The target is an NAD(P)-dependent dehydrogenase of the short-subunit alcohol dehydrogenase family, from Actinomycetes. The site is a patch of loops and helices where exposed arginines border nonpolar side chains, and the binder is a 114-residue nanobody.

Target sequence: MTATYDYTGKSVLVTGGTKGIGAGIARAFQEAGAEVTVCARTPPASDEFRFVQADVRVPEDVERLVAGFDRLDVVVNNAGGSPYAPLEGTSPRLHARVIELNLTAPLLVAQYAYPLLAAARGAIVMIGSSSGTRPSPGTSAYGAAKAGLHHLARCLAAEWAPHVRVNTVIVGLAATESAAGHYGEHGDGRLGAAIPAGRLATPEDVARACLWLSVPGYVTGAEVRVDGGGEIPYWRHLAGDLAAESAPSRPESALQKGGAPAPPRTLTG

Starting nanobody: QVQLVESGGGLVQAGGSLRLSCAASGSISDALWTGWYRQAPGKQRELVAAIDSDDWIDYADSVKGRFTLSRDNAKNTVYLQMNSLKPEDTAVYYCNVQYTGNYWGQGTQVTVSS

Co-folded model of the target and the binder:
């Protein structure tokens, strides 16, 4: 059994919609009948979606992007990401860029899109992260930006009611190019054991929440976790409280390990 | 599963140059981030240079102006040209590629003698 949605006649913008979670979101809205536009700084190889080249950190680009719409019913603020960036071992310029992309850019998009969204009585969905709700070493600037994004969404929901709804999808560990890069080199099955649902999230899991939250209704200012129940604390495996064959992968990796002999333990589980 | 193989490390005199290479078994043109990290004994791993999917490049302050990151998508190879090397550049250098997974090479030793 599946839920179905009818977005026929609706216009949807997905930032960073050319790959990964964003492409999955864009595809789900398109399959629901929406007119979907995606944006990114670099044109995609395929023409699966209407594409507008834009740097969402640049106000002039965002203004031009939004000016290209006659109607805008949903904005999904998905563009984001960060490399592994230990705070003391990474340049201040990269830290600033991570904050701009993950916090300032969604703010600008929301600001410029507001008149069209209000006219349509539409919605914004912010793509957040579990890194904005709990510590994740090596992603502190990213985590701070995502925590700020979650709070920005709550603020805008209050300010813009009843005209525009604003909600957040908090994404946990996901099997995508972007999200998988932050969680280490172990395969989905081993990282999946750290998750109560037994697997990583997929772009389709995130997209289902976006479809639901974008339907007109009583939900605004909400944070919906799409994280399979979060994380089983690793110390429970070390204490012997859980079945050994279900334990998260290791070795050592301090948590533990890319292919490098002493990779950072970027396990954020 | 992507495999990364670093090469080009070695012993070099201060003021000298080395070029590190990282050959990937998969396409690096699809990577979200590609970069070089280094770790000296007793220190934390630091980001040396990284390039994103839009060709934006960042360098650590300690290497800016001396190191140049480049990539050859046809060869699935990323390079780090290291000029004006100093003893404090001595470390194991790791290639990293991020797309569906976060992949690290095994590391290559760079030793700069004074």
């Amino acid at each position: 059994m599946t839920a179905t949605y009818d977005y026929t006649g609706k216009s949807v913008l997905v930032t960073g919609g050319t790959k990964g979670i964003g492409a999955g979101i864009a595809r789900a809205f398109q399959e629901a009948g929406a007119e979907v536009t995606v944006c990114a700084r670099t044109p995609p190889a395929s023409d699966e979606f209407r594409f507008v080249q834009a740097d969402v950190r640049v106000p002039e680009d965002v203004e031009r992007l939004v000016a290209g719409f006659d109607r805008l019913d949903v904005v999904v603020n998905n563009a984001g990401g960060s490399p592994y960036a230990p705070l003391e071992g990474t340049s201040p310029r990269l830290h600033a860029r991570v904050i701009e992309l993950n916090l300032t850019a969604p703010l600008l998009v929301a600001q410029y899109a507001y008149p069209l969204l209000a006219a349509a009585r539409g919605a914004i969905v912010m793509i957040g992260s579990s890194s904005g709700t709990r510590p994740s070493p090596g992603t502190s600037a990213y985590g701070a930006a995502k925590a700020g994004l979650h709070h920005l969404a709550r603020c805008l929901a209050a300010e813009w009611a009843p005209h525009v709804r604003v909600n957040t999808v908090i994404v946990g560990l996901a099997a995508t190019e972007s999200a998988a890069g932050h969680y280490g080199e172990h395969g989905d099955g081993r990282l999946g054991a750290a998750i109560p649902a037994g697997r990583l999230a997929t772009p389709e899991d995130v997209a289902r929440a976006c479809l639901w939250l974008s339907v007109p209704g009583y939900v605004t200012g909400a944070e919906v976790r799409v994280d399979g129940g979060g994380e089983i604390p690793y110390w429970r495996h070390l204490a012997g409280d859980l079945a050994a064959e279900s334990a998260p992968s290791r070795p050592e990796s301090a948590l533990q390990k890319g292919g490098a002999p002493a990779p950072p333990r970027t396990l954020t589980g | 599963q992507v495999q990364l193989v670093e090469s080009g490390g070695g012993l070099v005199q201060a003021g000298g140059s080395l070029r590190l290479s990282c050959a990937a078994s998969g396409s690096i043109s699809d990577a979200l981030w590609t970069g070089w990290y280094r770790q000296a004994p007793g220190k934390q791993r630091e980001l040396v240079a990284a390039i994103d999917s839009d060709d934006w490049i960042d360098y650590a302050d300690s290497v800016k102006g001396r190191f140049t990151l480049s990539r050859d998508n046809a060869k699935n190879t990323v390079y780090l040209q290291m000029n004006s090397l100093k003893p404090e550049d001595t470390a194991v250098y790791y290639c990293n590629v991020q797309y569906t997974g976060n992949y690290w090479g095994q590391g290559t030793q760079v030793t700069v003698s004074s």

Every structure and effect on binding here is computed, so treat each as a plausible estimate rather than a measurement. Numbering is sequential along each chain, not by an antibody scheme.

At the start, the binder's W33 and W56 rest against target L94, while framework Y37 and W104 meet target Y84. In CDR2, D52 and D58 form salt bridges with target R97 and R93, respectively.

## Step 1: D54W and D58E

Where D54W and D58E are made together, predicted affinity falls sharply. In the starting CDR2, D54 lies against target R41 and hydrogen-bonds to T42, while D58 engages target S91, R93 and L94. The variant cannot be placed reliably. Both larger side chains may fit poorly, but their effects are inseparable here.

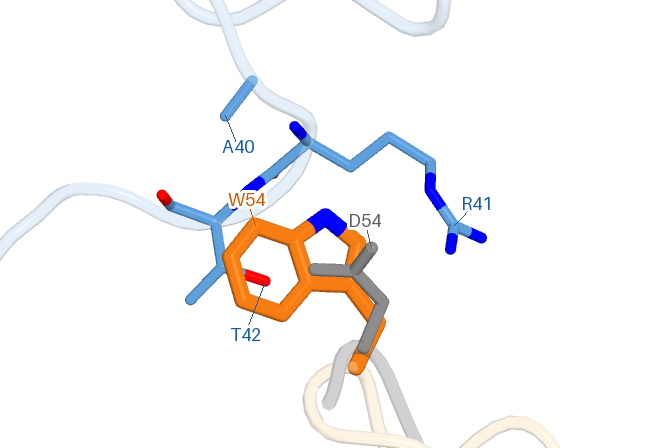
D54W laid onto the earlier pose, with the old side chain gray, the new one orange, and target A40, R41 and T42 blue. Dashes in these pictures mark polar contacts in a single prediction; a bond that most other predictions lack is treated as absent in the text.

## Step 2: G101I

For G101I, modelled binding shows a gain over the starting design. This CDR3 glycine has no persistent partner, whereas isoleucine just grazes target L191 and the pose shifts. So light a contact may not explain everything, and a stiffer loop could also help. This variant becomes the current lead.

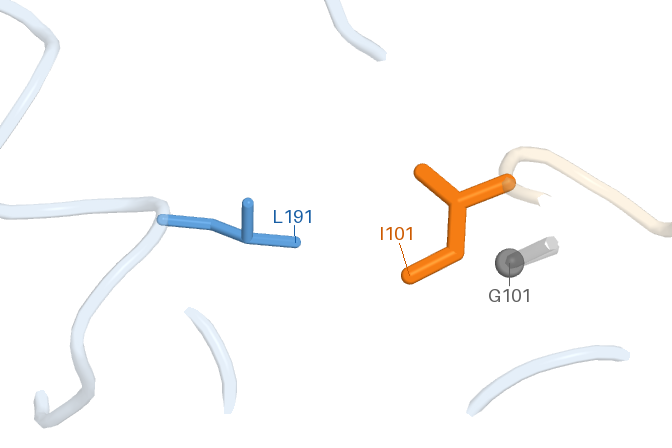
G101I beside target L191, with the old binder laid onto the new pose.

## Step 3: D54R

In silico, D54R should greatly lower affinity. In the current lead, D54 forms a salt bridge with target R41 and still bonds to T42. With arginine, no dependable pose emerges, plausibly because a long cation now faces another.

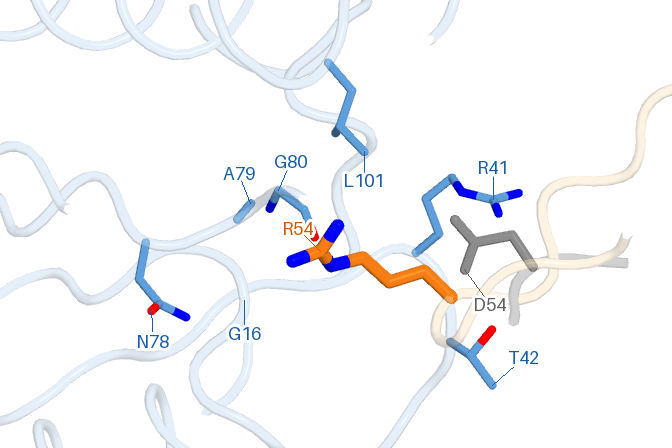
D54R with target residues including R41, T42 and N78.

## Step 4: D54N

With D54N, predicted affinity slips. Asparagine stays against target R41 and hydrogen-bonds to T42, and in the shifted pose binder Q98 gains a bond to the backbone of target Y84. The salt bridge is gone, however. Since size hardly changes, I infer that the charge matters.

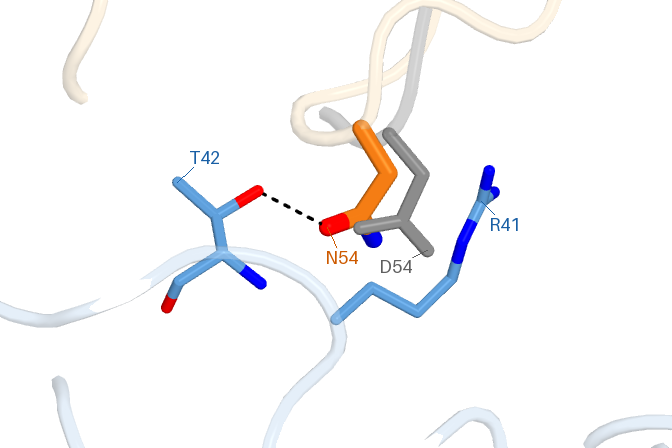
D54N with target R41 and T42.

## Step 5: S53T and D54S

For S53T with D54S, computed binding is a loss relative to the current lead. Binder position 53 goes from brushing target T42 to bonding with it through the backbone. S54 hydrogen-bonds to target R57 and R97 but gives up the R41 salt bridge and its own T42 bond, and binder D30 leaves target S178. Neutral bonds again seem a poor substitute for charge, though S53T may share the blame.

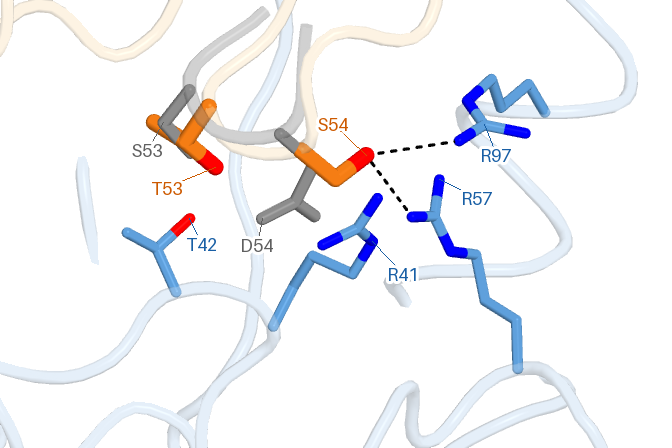
S53T and D54S with target R41, T42, R57 and R97.

## Step 6: W33I and D54E

Together, W33I and D54E are expected to weaken binding severely. W33, in CDR1, covers target S82, P83 and L94, a surface isoleucine probably cannot span. Glutamate keeps the charge at binder position 54 but holds it farther out. Without a trustworthy pose, either mutation could be responsible.

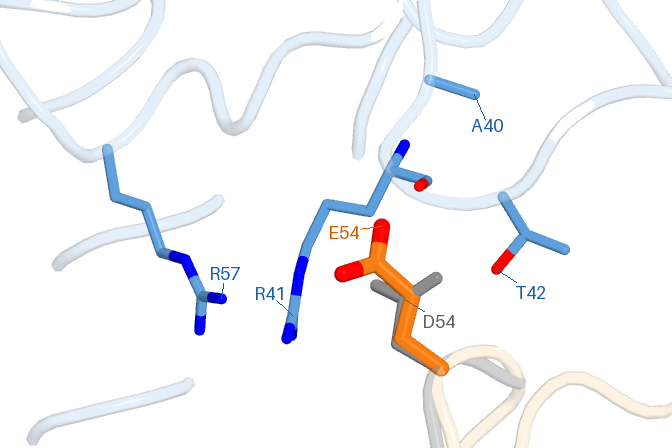
D54E laid onto the earlier pose, with target A40, R41, T42 and R57.

## Step 7: S29R

Where S29R is made, predicted affinity is preserved. In CDR1, the backbone of S29 hydrogen-bonds to target K19, which arginine merely skims. That bond appears dispensable, and the current lead stays.

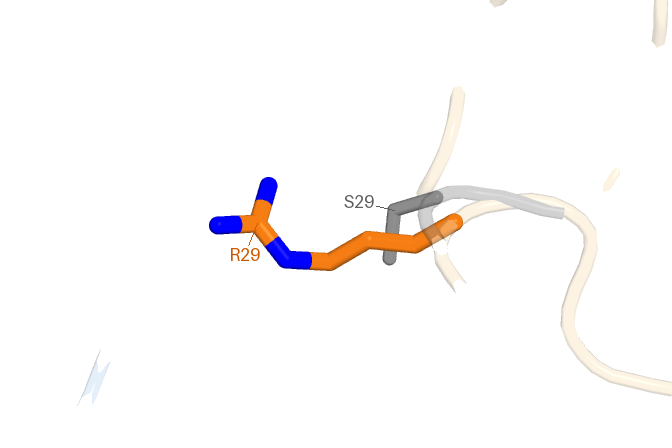
S29R, with no target residue near enough to draw.

## Step 8: W33L and D58V

Modelled binding for W33L with D58V falls far below that of the current lead. Leucine offers less surface than tryptophan to target P83 and L94, and valine cannot reproduce the aspartate's bonds to target S91 and R93. Either loss could matter, but the pose is too uncertain to give new contacts.

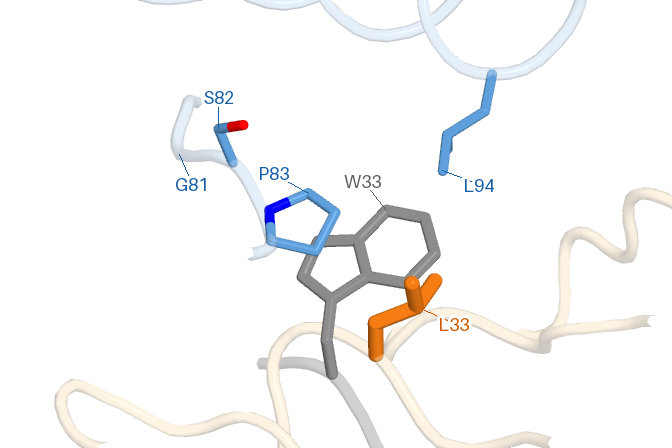
W33L with target G81, S82, P83 and L94.

## Step 9: W56N and Y99N

In silico, W56N with Y99N should cut affinity steeply. Binder W56 lies against target L94 and R97, and Y99, in CDR3, against target S178. The variant finds no convincing placement, perhaps because small amides cannot replace the packing of one or both rings.

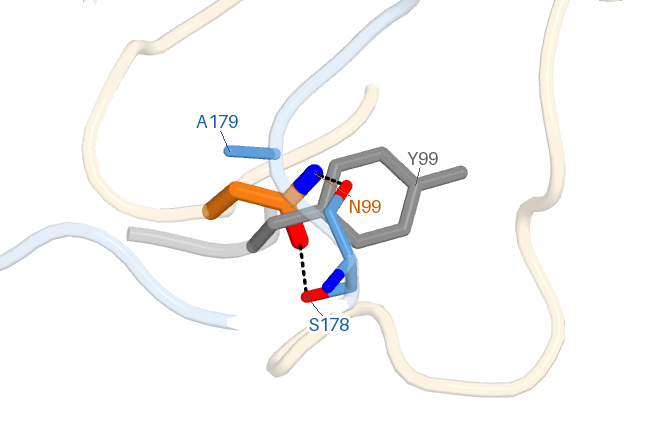
Y99N with target S178 and A179.

## Step 10: D30S

With D30S, computed affinity holds steady. Serine keeps this CDR1 position against target S178 and adds a hydrogen bond to H182, while binder Q44 gains one to target E88. Exposed bonds compete with water, which may explain the absent benefit. The mutation is not kept.

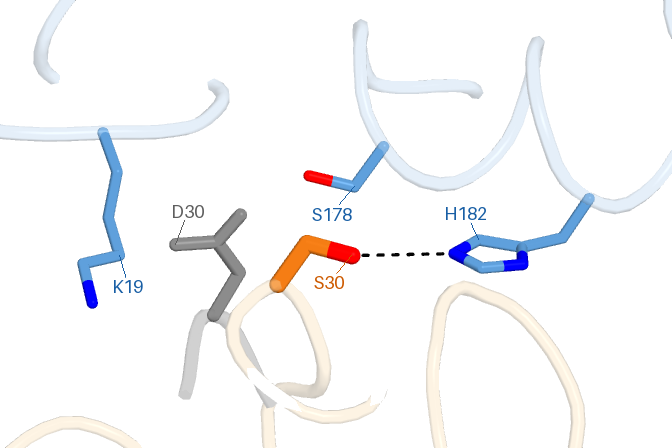
D30S with target K19, S178 and H182.

## Step 11: S29T and Y103H

For S29T with Y103H, predicted binding improves on the current lead. T29 loses the backbone bond to target K19, but H103 packs against and hydrogen-bonds to target Y183, where the old tyrosine had no lasting contact. The pose shifts, bringing binder Y99 onto target Y183 and binder D54 snugly against target T42. Engaging Y183 is the likelier cause, though neither mutation is tested alone. Both are carried forward.

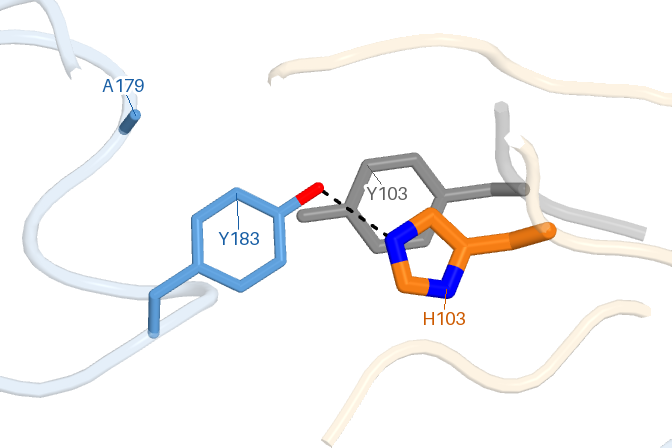
Y103H with target A179 and Y183.

## Step 12: Y99R

Y99R is expected to lower affinity. The tyrosine sits against target H182 and Y183, whereas arginine lies against E177 without a salt bridge. As the pose moves, binder V2 loses its packing with target H182, and binder T100 with target Y183. The ring apparently helps hold this patch together.

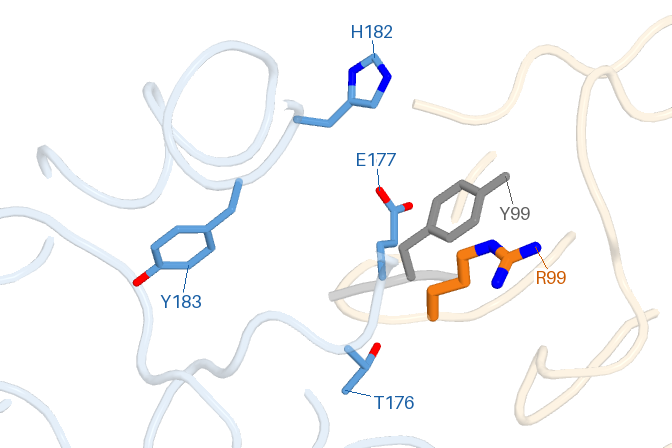
Y99R with target T176, E177, H182 and Y183.

## Step 13: S53W and W56L

Where S53W and W56L are combined, modelled affinity plunges. In the current lead, the S53 backbone bonds to target K19, and W56 spans target R41, L94 and R97. No reliable complex emerges. Crowding at 53 is possible, as is the loss of a broad ring suited to both leucine and arginine neighbours.

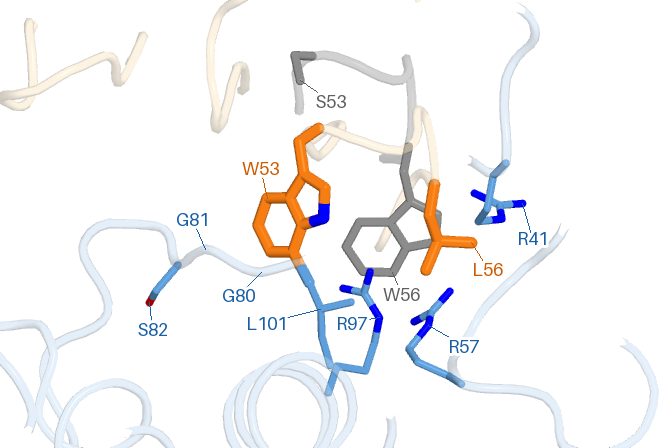
S53W and W56L with target residues including R41, R57 and R97.

## Step 14: W33L and T100L

For W33L with T100L, the computed result is a large loss of binding, in a different pose. L33 touches target P83 and L94 instead of S82 and P83. L100 still meets target Y183 but lacks the threonine's contact with L173 and its hydrogen bonds to A174 and Y183. Every replacement of W33 so far fares badly, though always alongside another mutation.

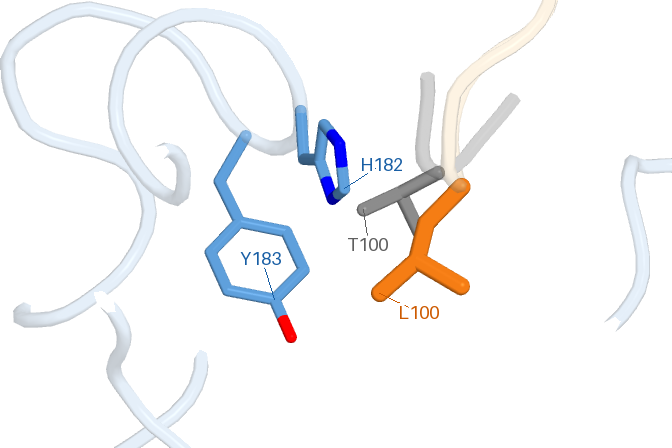
T100L with target H182 and Y183, the old binder laid onto the new pose.

## Step 15: T100I

In silico, T100I should leave affinity about unchanged. Isoleucine retains the packing and backbone bond to target Y183, trading the L173 contact and A174 bond for packing against A175, A179 and L200. Nonpolar contact seems to repay the lost bond, and sharing threonine's beta branch may preserve the loop's shape. The current lead keeps T100.

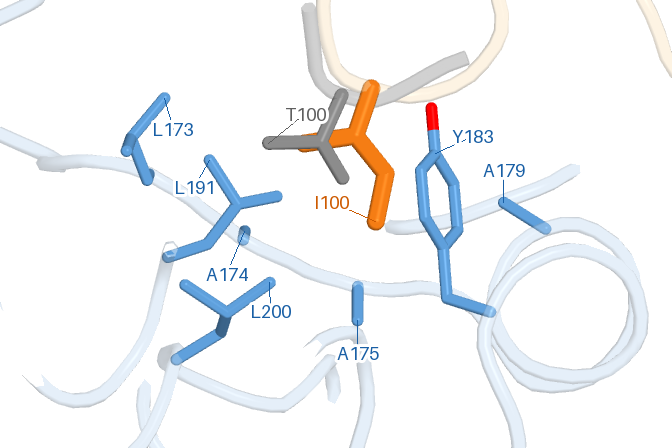
T100I with target residues including A174, A175, A179, Y183 and L200.

## Step 16: L32D

With L32D, predicted affinity climbs. Neither side chain at this CDR1 position makes sustained contact with the target, so the contacts do not explain the gain. An effect on loop shape or long-range electrostatics is only conjecture. The mutation is kept.

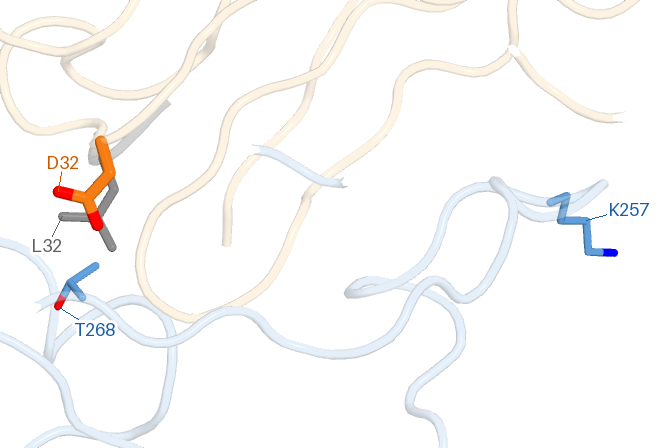
L32D with target K257 and T268.

## What this target wants

The best design carries S29T, L32D, G101I and Y103H. Its interface is confidently modelled, and it is predicted to bind far better than the start.

Final nanobody: QVQLVESGGGLVQAGGSLRLSCAASGSITDADWTGWYRQAPGKQRELVAAIDSDDWIDYADSVKGRFTLSRDNAKNTVYLQMNSLKPEDTAVYYCNVQYTINHWGQGTQVTVSS

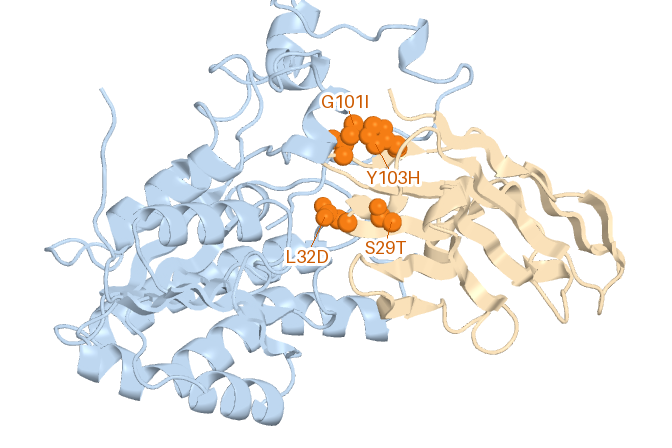
The final complex, with the target pale blue, the binder pale orange, and side chains that differ from the start as orange spheres.

The predictions favor an acidic CDR2 facing the target's arginines. Aspartate at binder position 54 has the most direct support, although in the final model it bonds to target T42 while binder D52 takes the R41 salt bridge. Binder D58, paired with target R93, and the broad rings of binder W33 and W56 also look worth keeping, on the evidence of double mutations only.

In CDR3, they favor gathering around target Y183, with an aromatic ring at 99, threonine or isoleucine at 100, isoleucine at 101 and probably histidine at 103. Framework Y37 and W104 hold target Y84 but remain untested. Binder positions 29 and 30 tolerate the changes tried, and 32 prefers aspartate to leucine. The changes to avoid are neutralizing or reversing the charge at 54, placing arginine at 99 and, probably, shrinking W33 or W56.